Designing a minibinder against a fungal proteasome chaperone protein

The target was a 20S proteasome chaperone domain-containing protein from Sordariomyceta, possibly represented here by a single domain.

Target sequence: MANSTIALSQSELDVVRPIELSFALPRSYGTRIYLRLTIRAKFILLFLTTAQDGDSVAASLGSFVFALPDHLNPGQSISTPLYIDKPSLDFSSRLAKFLARKYGKAVYVGNSISFASTGMGGTVEEELEGFKKVVDVVTHHLNHEQK

Starting binder sequence: DEEKEEFIELLEETIDFFEKLKDGSEEVKVILKTLKIVKKFYKQGNSEYVELFLEGVEEFFAFPVEKNSLGIDDEEALEEAEKYLKKLEKLLNK

Backbone model:
Amino acid sequence: MANSTIALSQSELDVVRPIELSFALPRSYGTRIYLRLTIRAKFILLFLTTAQDGDSVAASLGSFVFALPDHLNPGQSISTPLYIDKPSLDFSSRLAKFLARKYGKAVYVGNSISFASTGMGGTVEEELEGFKKVVDVVTHHLNHEQK
Amino acid sequence: DEEKEEFIELLEETIDFFEKLKDGSEEVKVILKTLKIVKKFYKQGNSEYVELFLEGVEEFFAFPVEKNSLGIDDEEALEEAEKYLKKLEKLLNK
Repeated sequence: MANSTIALSQSELDVVRPIELSFALPRSYGTRIYLRLTIRAKFILLFLTTAQDGDSVAASLGSFVFALPDHLNPGQSISTPLYIDKPSLDFSSRLAKFLARKYGKAVYVGNSISFASTGMGGTVEEELEGFKKVVDVVTHHLNHEQK
Repeated sequence: DEEKEEFIELLEETIDFFEKLKDGSEEVKVILKTLKIVKKFYKQGNSEYVELFLEGVEEFFAFPVEKNSLGIDDEEALEEAEKYLKKLEKLLNK
């Protein structure tokens, strides 16, 4: 006889479905970053793109990067690009390696964020600010899911 | 042994199938690259990485970034792609 009633199915929240959210691209008017975060037992999968507020979200993959924690050097990580779109490679690689180090999991990142709509069209400072915002948002959700 | 040969043969058939898809979508390229990585780790005997990368391919195939982004418009081709990936998973898990 199955004892599996209501309580058992609700204990699997950490692998149920992707988290989908959006937030404003820093220093841009009307452009939002759209994020899909998938958490599985063995890996984290993160997709990032931008779209104008009010437009449908249609995005290329951007650079898609896989990263692992380095078991021999726990404060470090290694990465392998699976698809390269040169303008976004550095962003995707840095993000994947950071999350892999921080959470001790394999991480996939696909990123097609465009900084073209920022005030100065995507300077190093504008891209860094965007990167920090993405990190803040992603880590906020990852930390709350671990609780 | 026989199970290792069967997996490698199926994996090579799967790679060939995806290489022949005409669109060359970004997503198909990711799947191809990842399957080649699976082949490398399988030949090295690294079953942990084989499982990790193959599960990643399954998740990526099931939930692509955007609508129809896989670029497989032919329903028969899409069904065949899914069939290859499921067979690989089944052979890996016995």

The site lay mostly on the target's strands, where Phe43, Phe47, Phe64, Phe66, Leu68, Leu82, Tyr83 and Tyr108 offered a broad hydrophobic surface. Arg36 and Arg40 added positive charge, and loops supplied Lys42, Ala59, Ser60 and Leu61. The 94-residue binder met this site with its second and third helices.

Each step made one or two swaps in the incumbent, the best binder so far, and was compared with it. All structures and outcomes below were predicted by computation, and none was measured.

Step 1. Proline 64, in the binder's third helix, was changed to tryptophan. The proline had made a backbone hydrogen bond to target Arg36. The variant ranked far higher and became the incumbent. Trp64 lay against target Phe47, Ala59, Ser60 and Leu61, and the pose shifted. Binder Glu66 gained a salt bridge to target Arg36, though it also approached the like-charged Glu20. The large indole ring probably buried surface that proline could not reach.

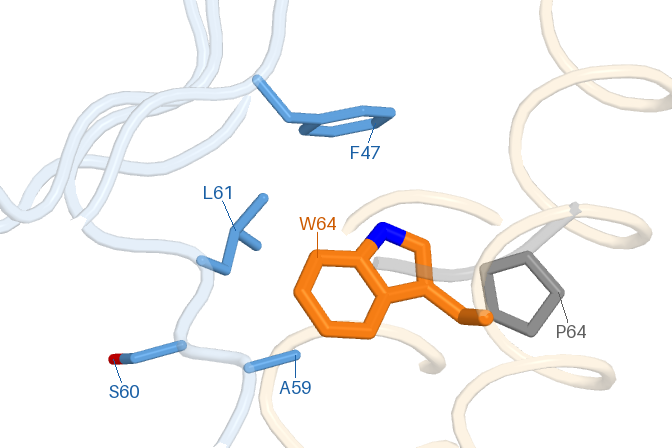
Proline 64 to tryptophan beside target Phe47, Ala59, Ser60 and Leu61, with the old side chain gray, the new one orange and target residues blue. Only one of the repeated predictions is pictured each time, with dashes for its possible hydrogen bonds; the text goes by what most predictions agree on, which may be fewer bonds.

Step 2. In the second helix, glutamate 26, which touched target Leu61 and Tyr83, was swapped to phenylalanine. This design ranked lower and was dropped. Phe26 kept both neighbors and added target Ser60, so the contacts did not explain the decline. The position may have favored a flexible chain with a polar tip over a rigid ring.

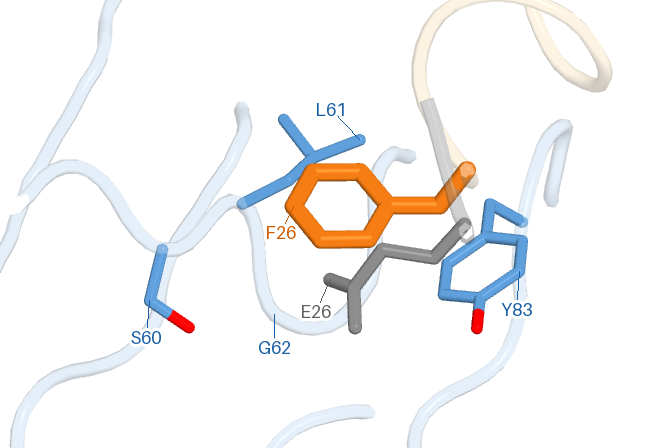
Glutamate 26 to phenylalanine, with target Ser60, Leu61 and Tyr83.

Step 3. Glycine 56 of the third helix, which only grazed target Phe43 and Tyr108, became tyrosine. The swap ranked higher and was kept. Tyr56 settled against target Phe43, Phe64 and Tyr108, while binder Leu52 lost a backbone hydrogen bond to Tyr108. The ring likely filled a gap among aromatic residues, and replacing glycine may also have steadied the helix.

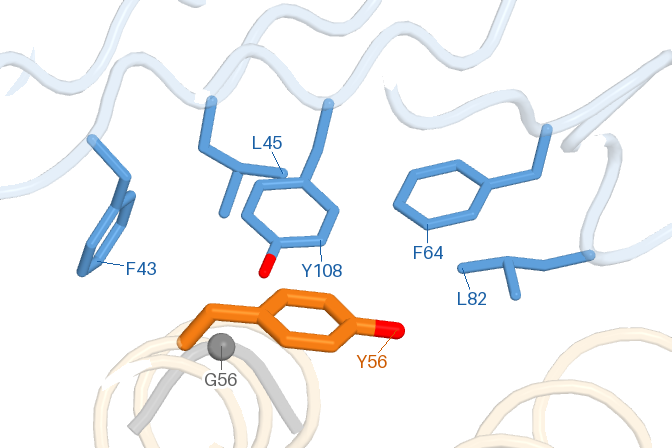
Glycine 56 to tyrosine among target Phe43, Phe64 and Tyr108.

Step 4. Two swaps came together: glutamate 26 to lysine and, in the third helix, tyrosine 49 to methionine. The glutamate had rested against target Leu61 and Tyr83, and the tyrosine against Leu68. The pair ranked higher, giving a new incumbent. Lys26 kept the same neighbors, while Met49 reached target Phe66 as well as Leu68. Flexible methionine may have fitted that hydrophobic patch better, but neither swap was tested alone, so neither could take the credit.

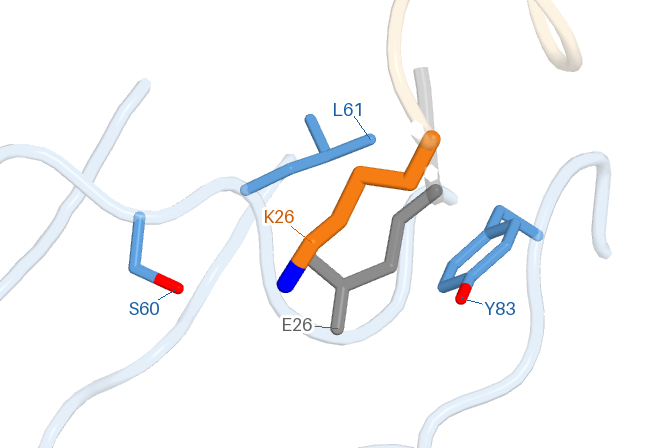
Glutamate 26 to lysine near target Ser60, Leu61 and Tyr83.

Step 5. Isoleucine 8 in the first helix was changed to leucine, and lysine 83 in the fourth to glutamate. Neither original residue had lasting contact with the target. The ranking was essentially unchanged, and the incumbent stayed. Both replacements also lay outside the interface, which probably explained why even a charge reversal mattered little.

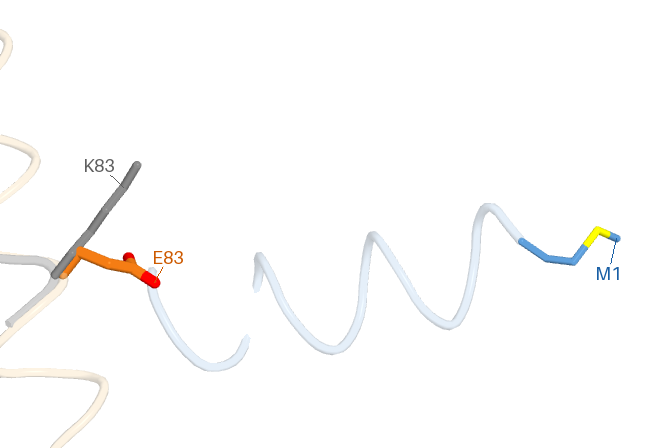
Lysine 83 to glutamate, with target Met1.

Step 6. Lysine 90, a fourth-helix residue that did not engage the target, was swapped to glutamate. The variant ranked level with the incumbent and was set aside. Glu90 found no partner either, so its charge apparently had little bearing on the interface.

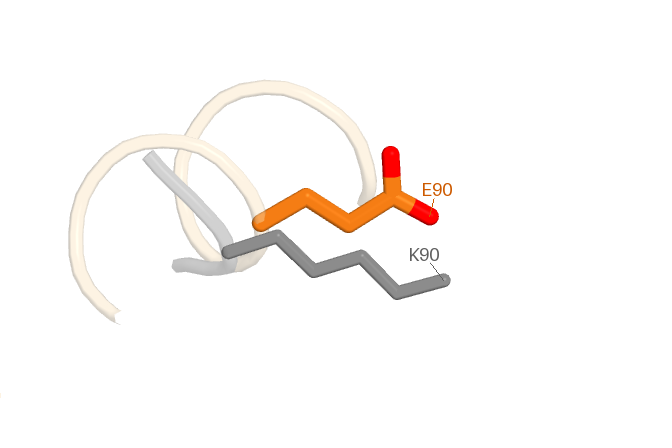
Lysine 90 to glutamate, with no target residue near enough to draw.

Step 7. Phenylalanine 63, which leaned on target Arg36 and Phe47 from the third helix, became tyrosine. The design ranked about the same and was not adopted. Tyr63 held the same contacts, suggesting that the ring mattered and the hydroxyl added little. The salt bridge from binder Glu55 to target Lys42 disappeared without evident cost.

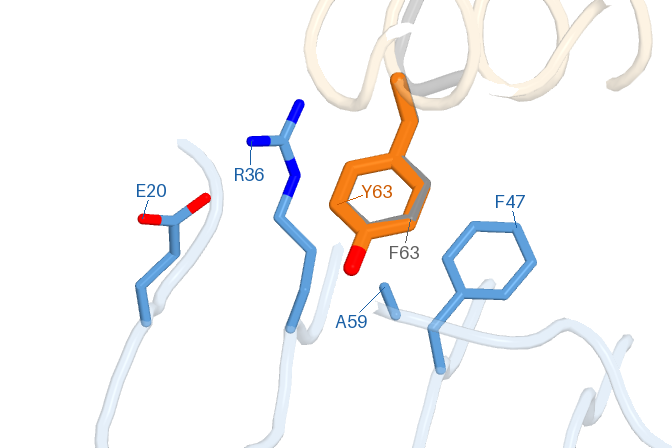
Phenylalanine 63 to tyrosine beside target Arg36 and Phe47.

Step 8. The next swap was leucine 52 to isoleucine, in the third helix. The leucine had nestled among target Lys42, Phe43, Phe66 and Ala106. The result ranked lower, leaving the incumbent in place. Of those neighbors Ile52 kept only Lys42, though both it and binder Phe53 now touched target Tyr108. Binder Glu55 again lost its salt bridge. Isoleucine matches leucine in size but branches closer to the backbone, so shape was the likely problem.

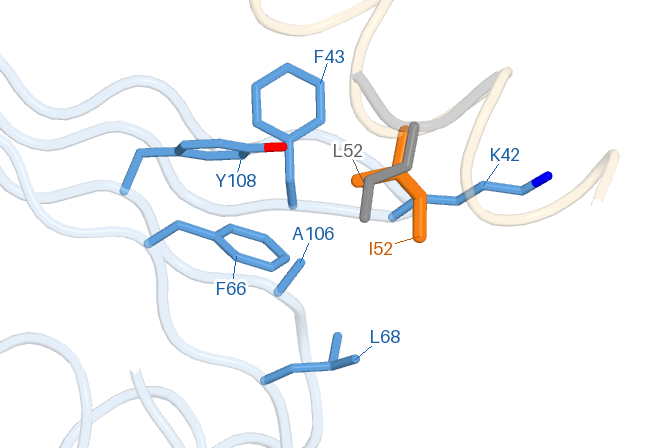
Leucine 52 to isoleucine among target Lys42, Phe43, Phe66, Ala106 and Tyr108.

Step 9. Threonine 34, in the second helix and without persistent target contact, was changed to isoleucine. The variant ranked far lower and was discarded. It could no longer be placed reliably on the target. The contacts offered no explanation, although a larger, nonpolar side chain might have disturbed the arrangement of the binder's own helices.

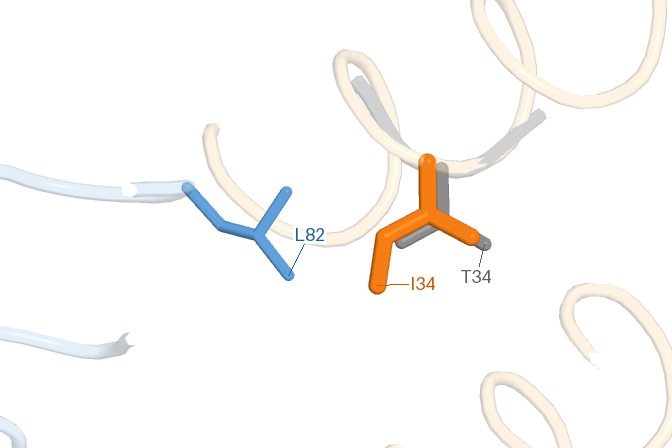
Threonine 34 to isoleucine, with target Leu82.

Step 10. Glutamate 51 went to tyrosine and leucine 52 to phenylalanine. The glutamate had formed a salt bridge with target Lys42, and the leucine had touched Lys42, Phe43, Phe66 and Ala106. Together they ranked far lower, and the incumbent remained. Tyr51 made no stable target contact, while Phe52 met target Leu68 and Ala106 and formed a backbone hydrogen bond to Tyr108. Binder Glu55 lost its bridge to Lys42 and replaced Glu59 against target Phe43. Lost charge pairing and a poorly fitting ring could both have contributed.

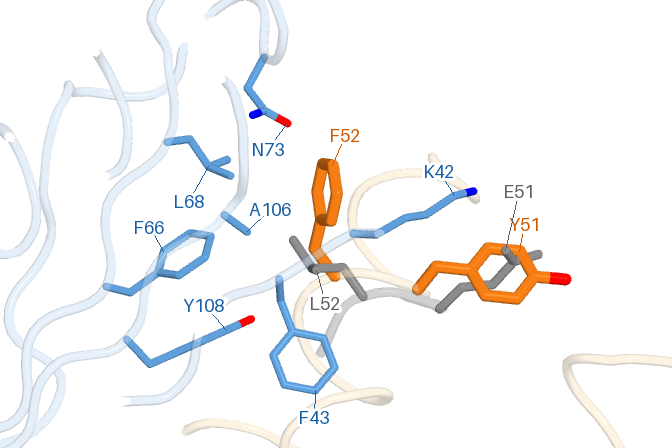
Glutamate 51 to tyrosine and leucine 52 to phenylalanine, near target Lys42, Phe66, Leu68, Ala106 and Tyr108.

Step 11. Threonine 34 to isoleucine was combined with phenylalanine 63 to tyrosine. The threonine had stood clear of the target, while the phenylalanine had touched Arg36 and Phe47. This combination ranked far below the incumbent and was dropped. No dependable binding arrangement emerged. Since Tyr63 alone had been neutral and Ile34 alone had caused the same failure, the isoleucine was the probable cause.

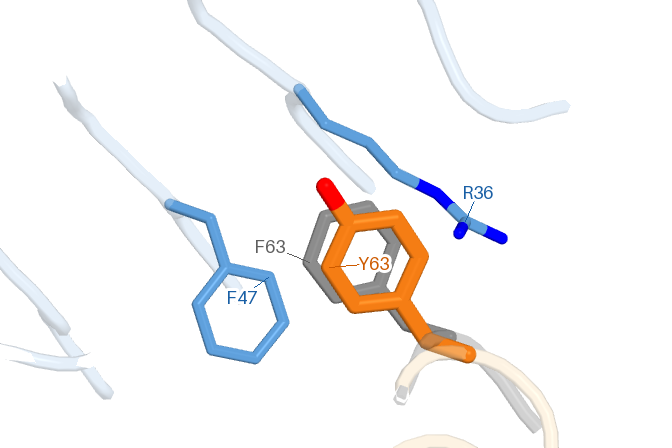
Phenylalanine 63 to tyrosine, with target Arg36 and Phe47.

Step 12. Valine 30 to lysine, in the second helix, accompanied leucine 52 to isoleucine. The valine had sat against target Phe64 and Tyr83, and the leucine against Lys42, Phe43, Phe66 and Ala106. The design ranked far lower and was not kept. Its position on the target became uncertain. Ile52 alone had done less harm, suggesting an added penalty for putting a charge against the aromatic surface.

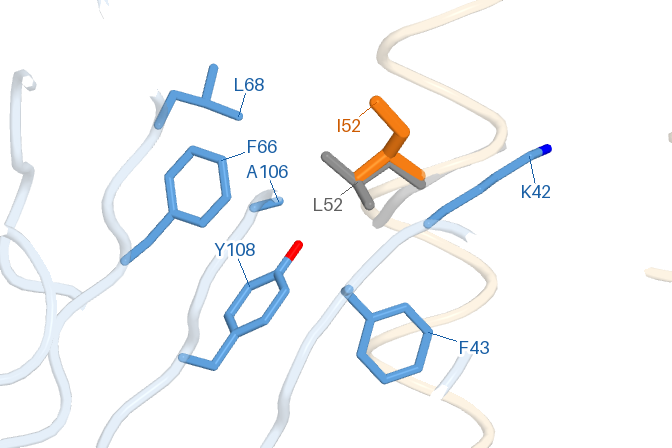
Leucine 52 to isoleucine, overlaid on the earlier design's pose, with target Lys42, Phe43, Phe66 and Ala106.

Step 13. In the third helix, glutamate 59 was swapped to aspartate and phenylalanine 63 to tyrosine. The glutamate had paired with target Arg40 and touched Phe43, and the phenylalanine had contacted Arg36 and Phe47. The ranking hardly moved, so the incumbent stood. Asp59 kept the salt bridge but no longer reached Phe43, and Tyr63 preserved the ring's contacts. Binder Phe53 gained target Tyr108, while Glu55 lost its bridge to Lys42. Either acid seemed able to serve Arg40.

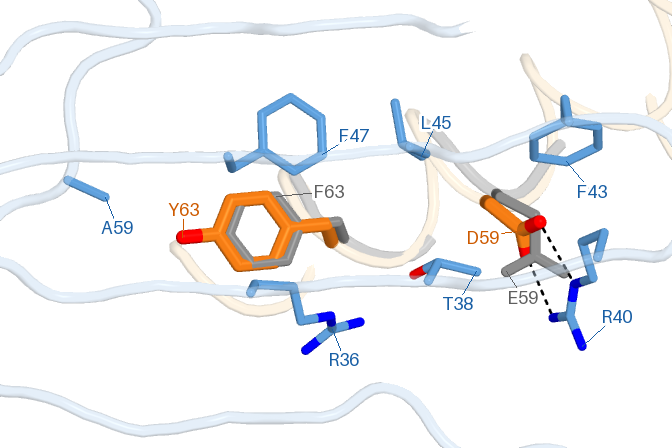
Glutamate 59 to aspartate and phenylalanine 63 to tyrosine, near target Arg36, Arg40, Phe43 and Phe47.

Step 14. Glutamate 48, a third-helix residue with no regular target partner, became aspartate. The variant ranked alongside the incumbent without replacing it. Asp48 also stayed off the target, so shortening this acid presumably left the interface alone.

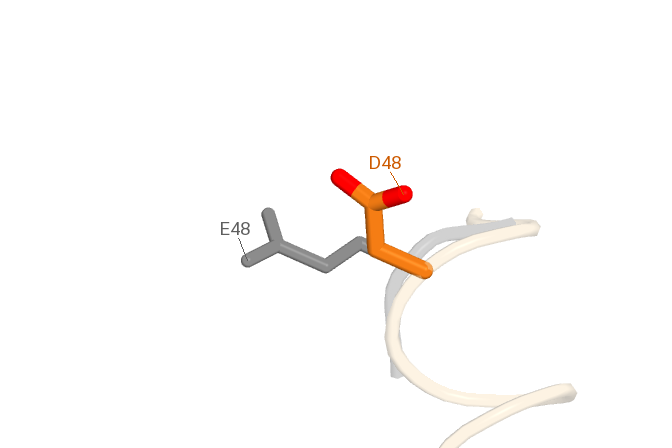
Glutamate 48 to aspartate, with no target residue close enough to show.

Step 15. Phenylalanine 53 to isoleucine was paired with glutamate 66 to glutamine, both in the third helix. The phenylalanine had contacted target Phe66, and the glutamate had bridged to Arg36 while lying near Glu20. The pair ranked far lower and was discarded. Ile53 merely brushed target Tyr108, and Gln66 scarcely reached Arg36. Binder Leu52 also lost target Phe66, while Glu55 gave up its bridge to Lys42 and displaced Glu59 at Phe43. Any relief of repulsion was apparently outweighed by lost packing and charge pairing, though the swaps could not be separated.

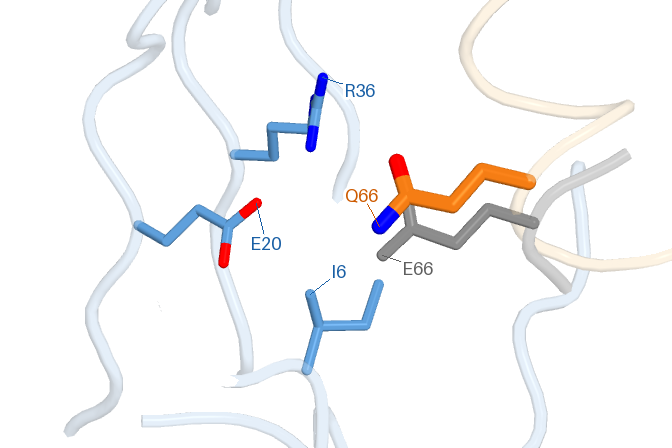
Glutamate 66 to glutamine, with target Glu20 and Arg36.

Step 16. Lysine 86, which made no sustained target contact from the fourth helix, was changed to methionine. It ranked much as the incumbent did and was not retained. Met86 likewise stayed out of the interface, so its hydrophobic side chain probably had no target surface to bury.

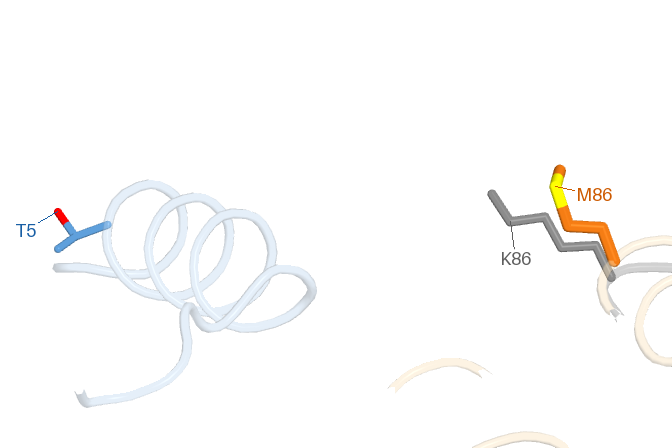
Lysine 86 to methionine, with target Thr5.

The best design was therefore the incumbent from step 4, carrying Lys26, Met49, Tyr56 and Trp64. It ranked far higher than the starting binder, and its interface was predicted with confidence.

Final binder sequence: DEEKEEFIELLEETIDFFEKLKDGSKEVKVILKTLKIVKKFYKQGNSEMVELFLEYVEEFFAFWVEKNSLGIDDEEALEEAEKYLKKLEKLLNK

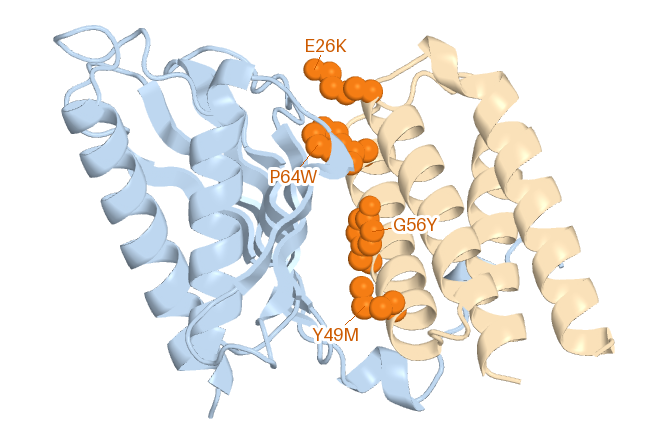
The final complex, with the target pale blue, the binder pale orange and the side chains changed from the start as orange spheres.

The predictions favored a binder whose third helix covered the target's hydrophobic strands with well-fitted side chains. The clearest gains came from large aromatics: binder Trp64 against target Phe47 and the Ala59 to Leu61 loop, and Tyr56 among target Phe43, Phe64 and Tyr108. Binder Met49, Leu52 and Phe53 covered the patch around target Phe66, Phe60 lay over target Phe47, Leu61 and Phe64, and position 63 accepted phenylalanine or tyrosine. The second helix contributed nonpolar Val30 and the long chains of Lys26 and Lys33.

The favored designs also kept acids at binder positions 51, 59 and 66, facing target Lys42, Arg40 and Arg36 respectively, while the bridge from Glu55 seemed dispensable. The predictions argued against phenylalanine at binder position 26 and isoleucine at 34 or 52. On the weaker evidence of paired swaps, they also discouraged a charge at 30, aromatics at 51 and 52, and giving up Phe53 and Glu66. Swaps at positions 8, 48, 83, 86 and 90, away from the interface, offered no predicted gain.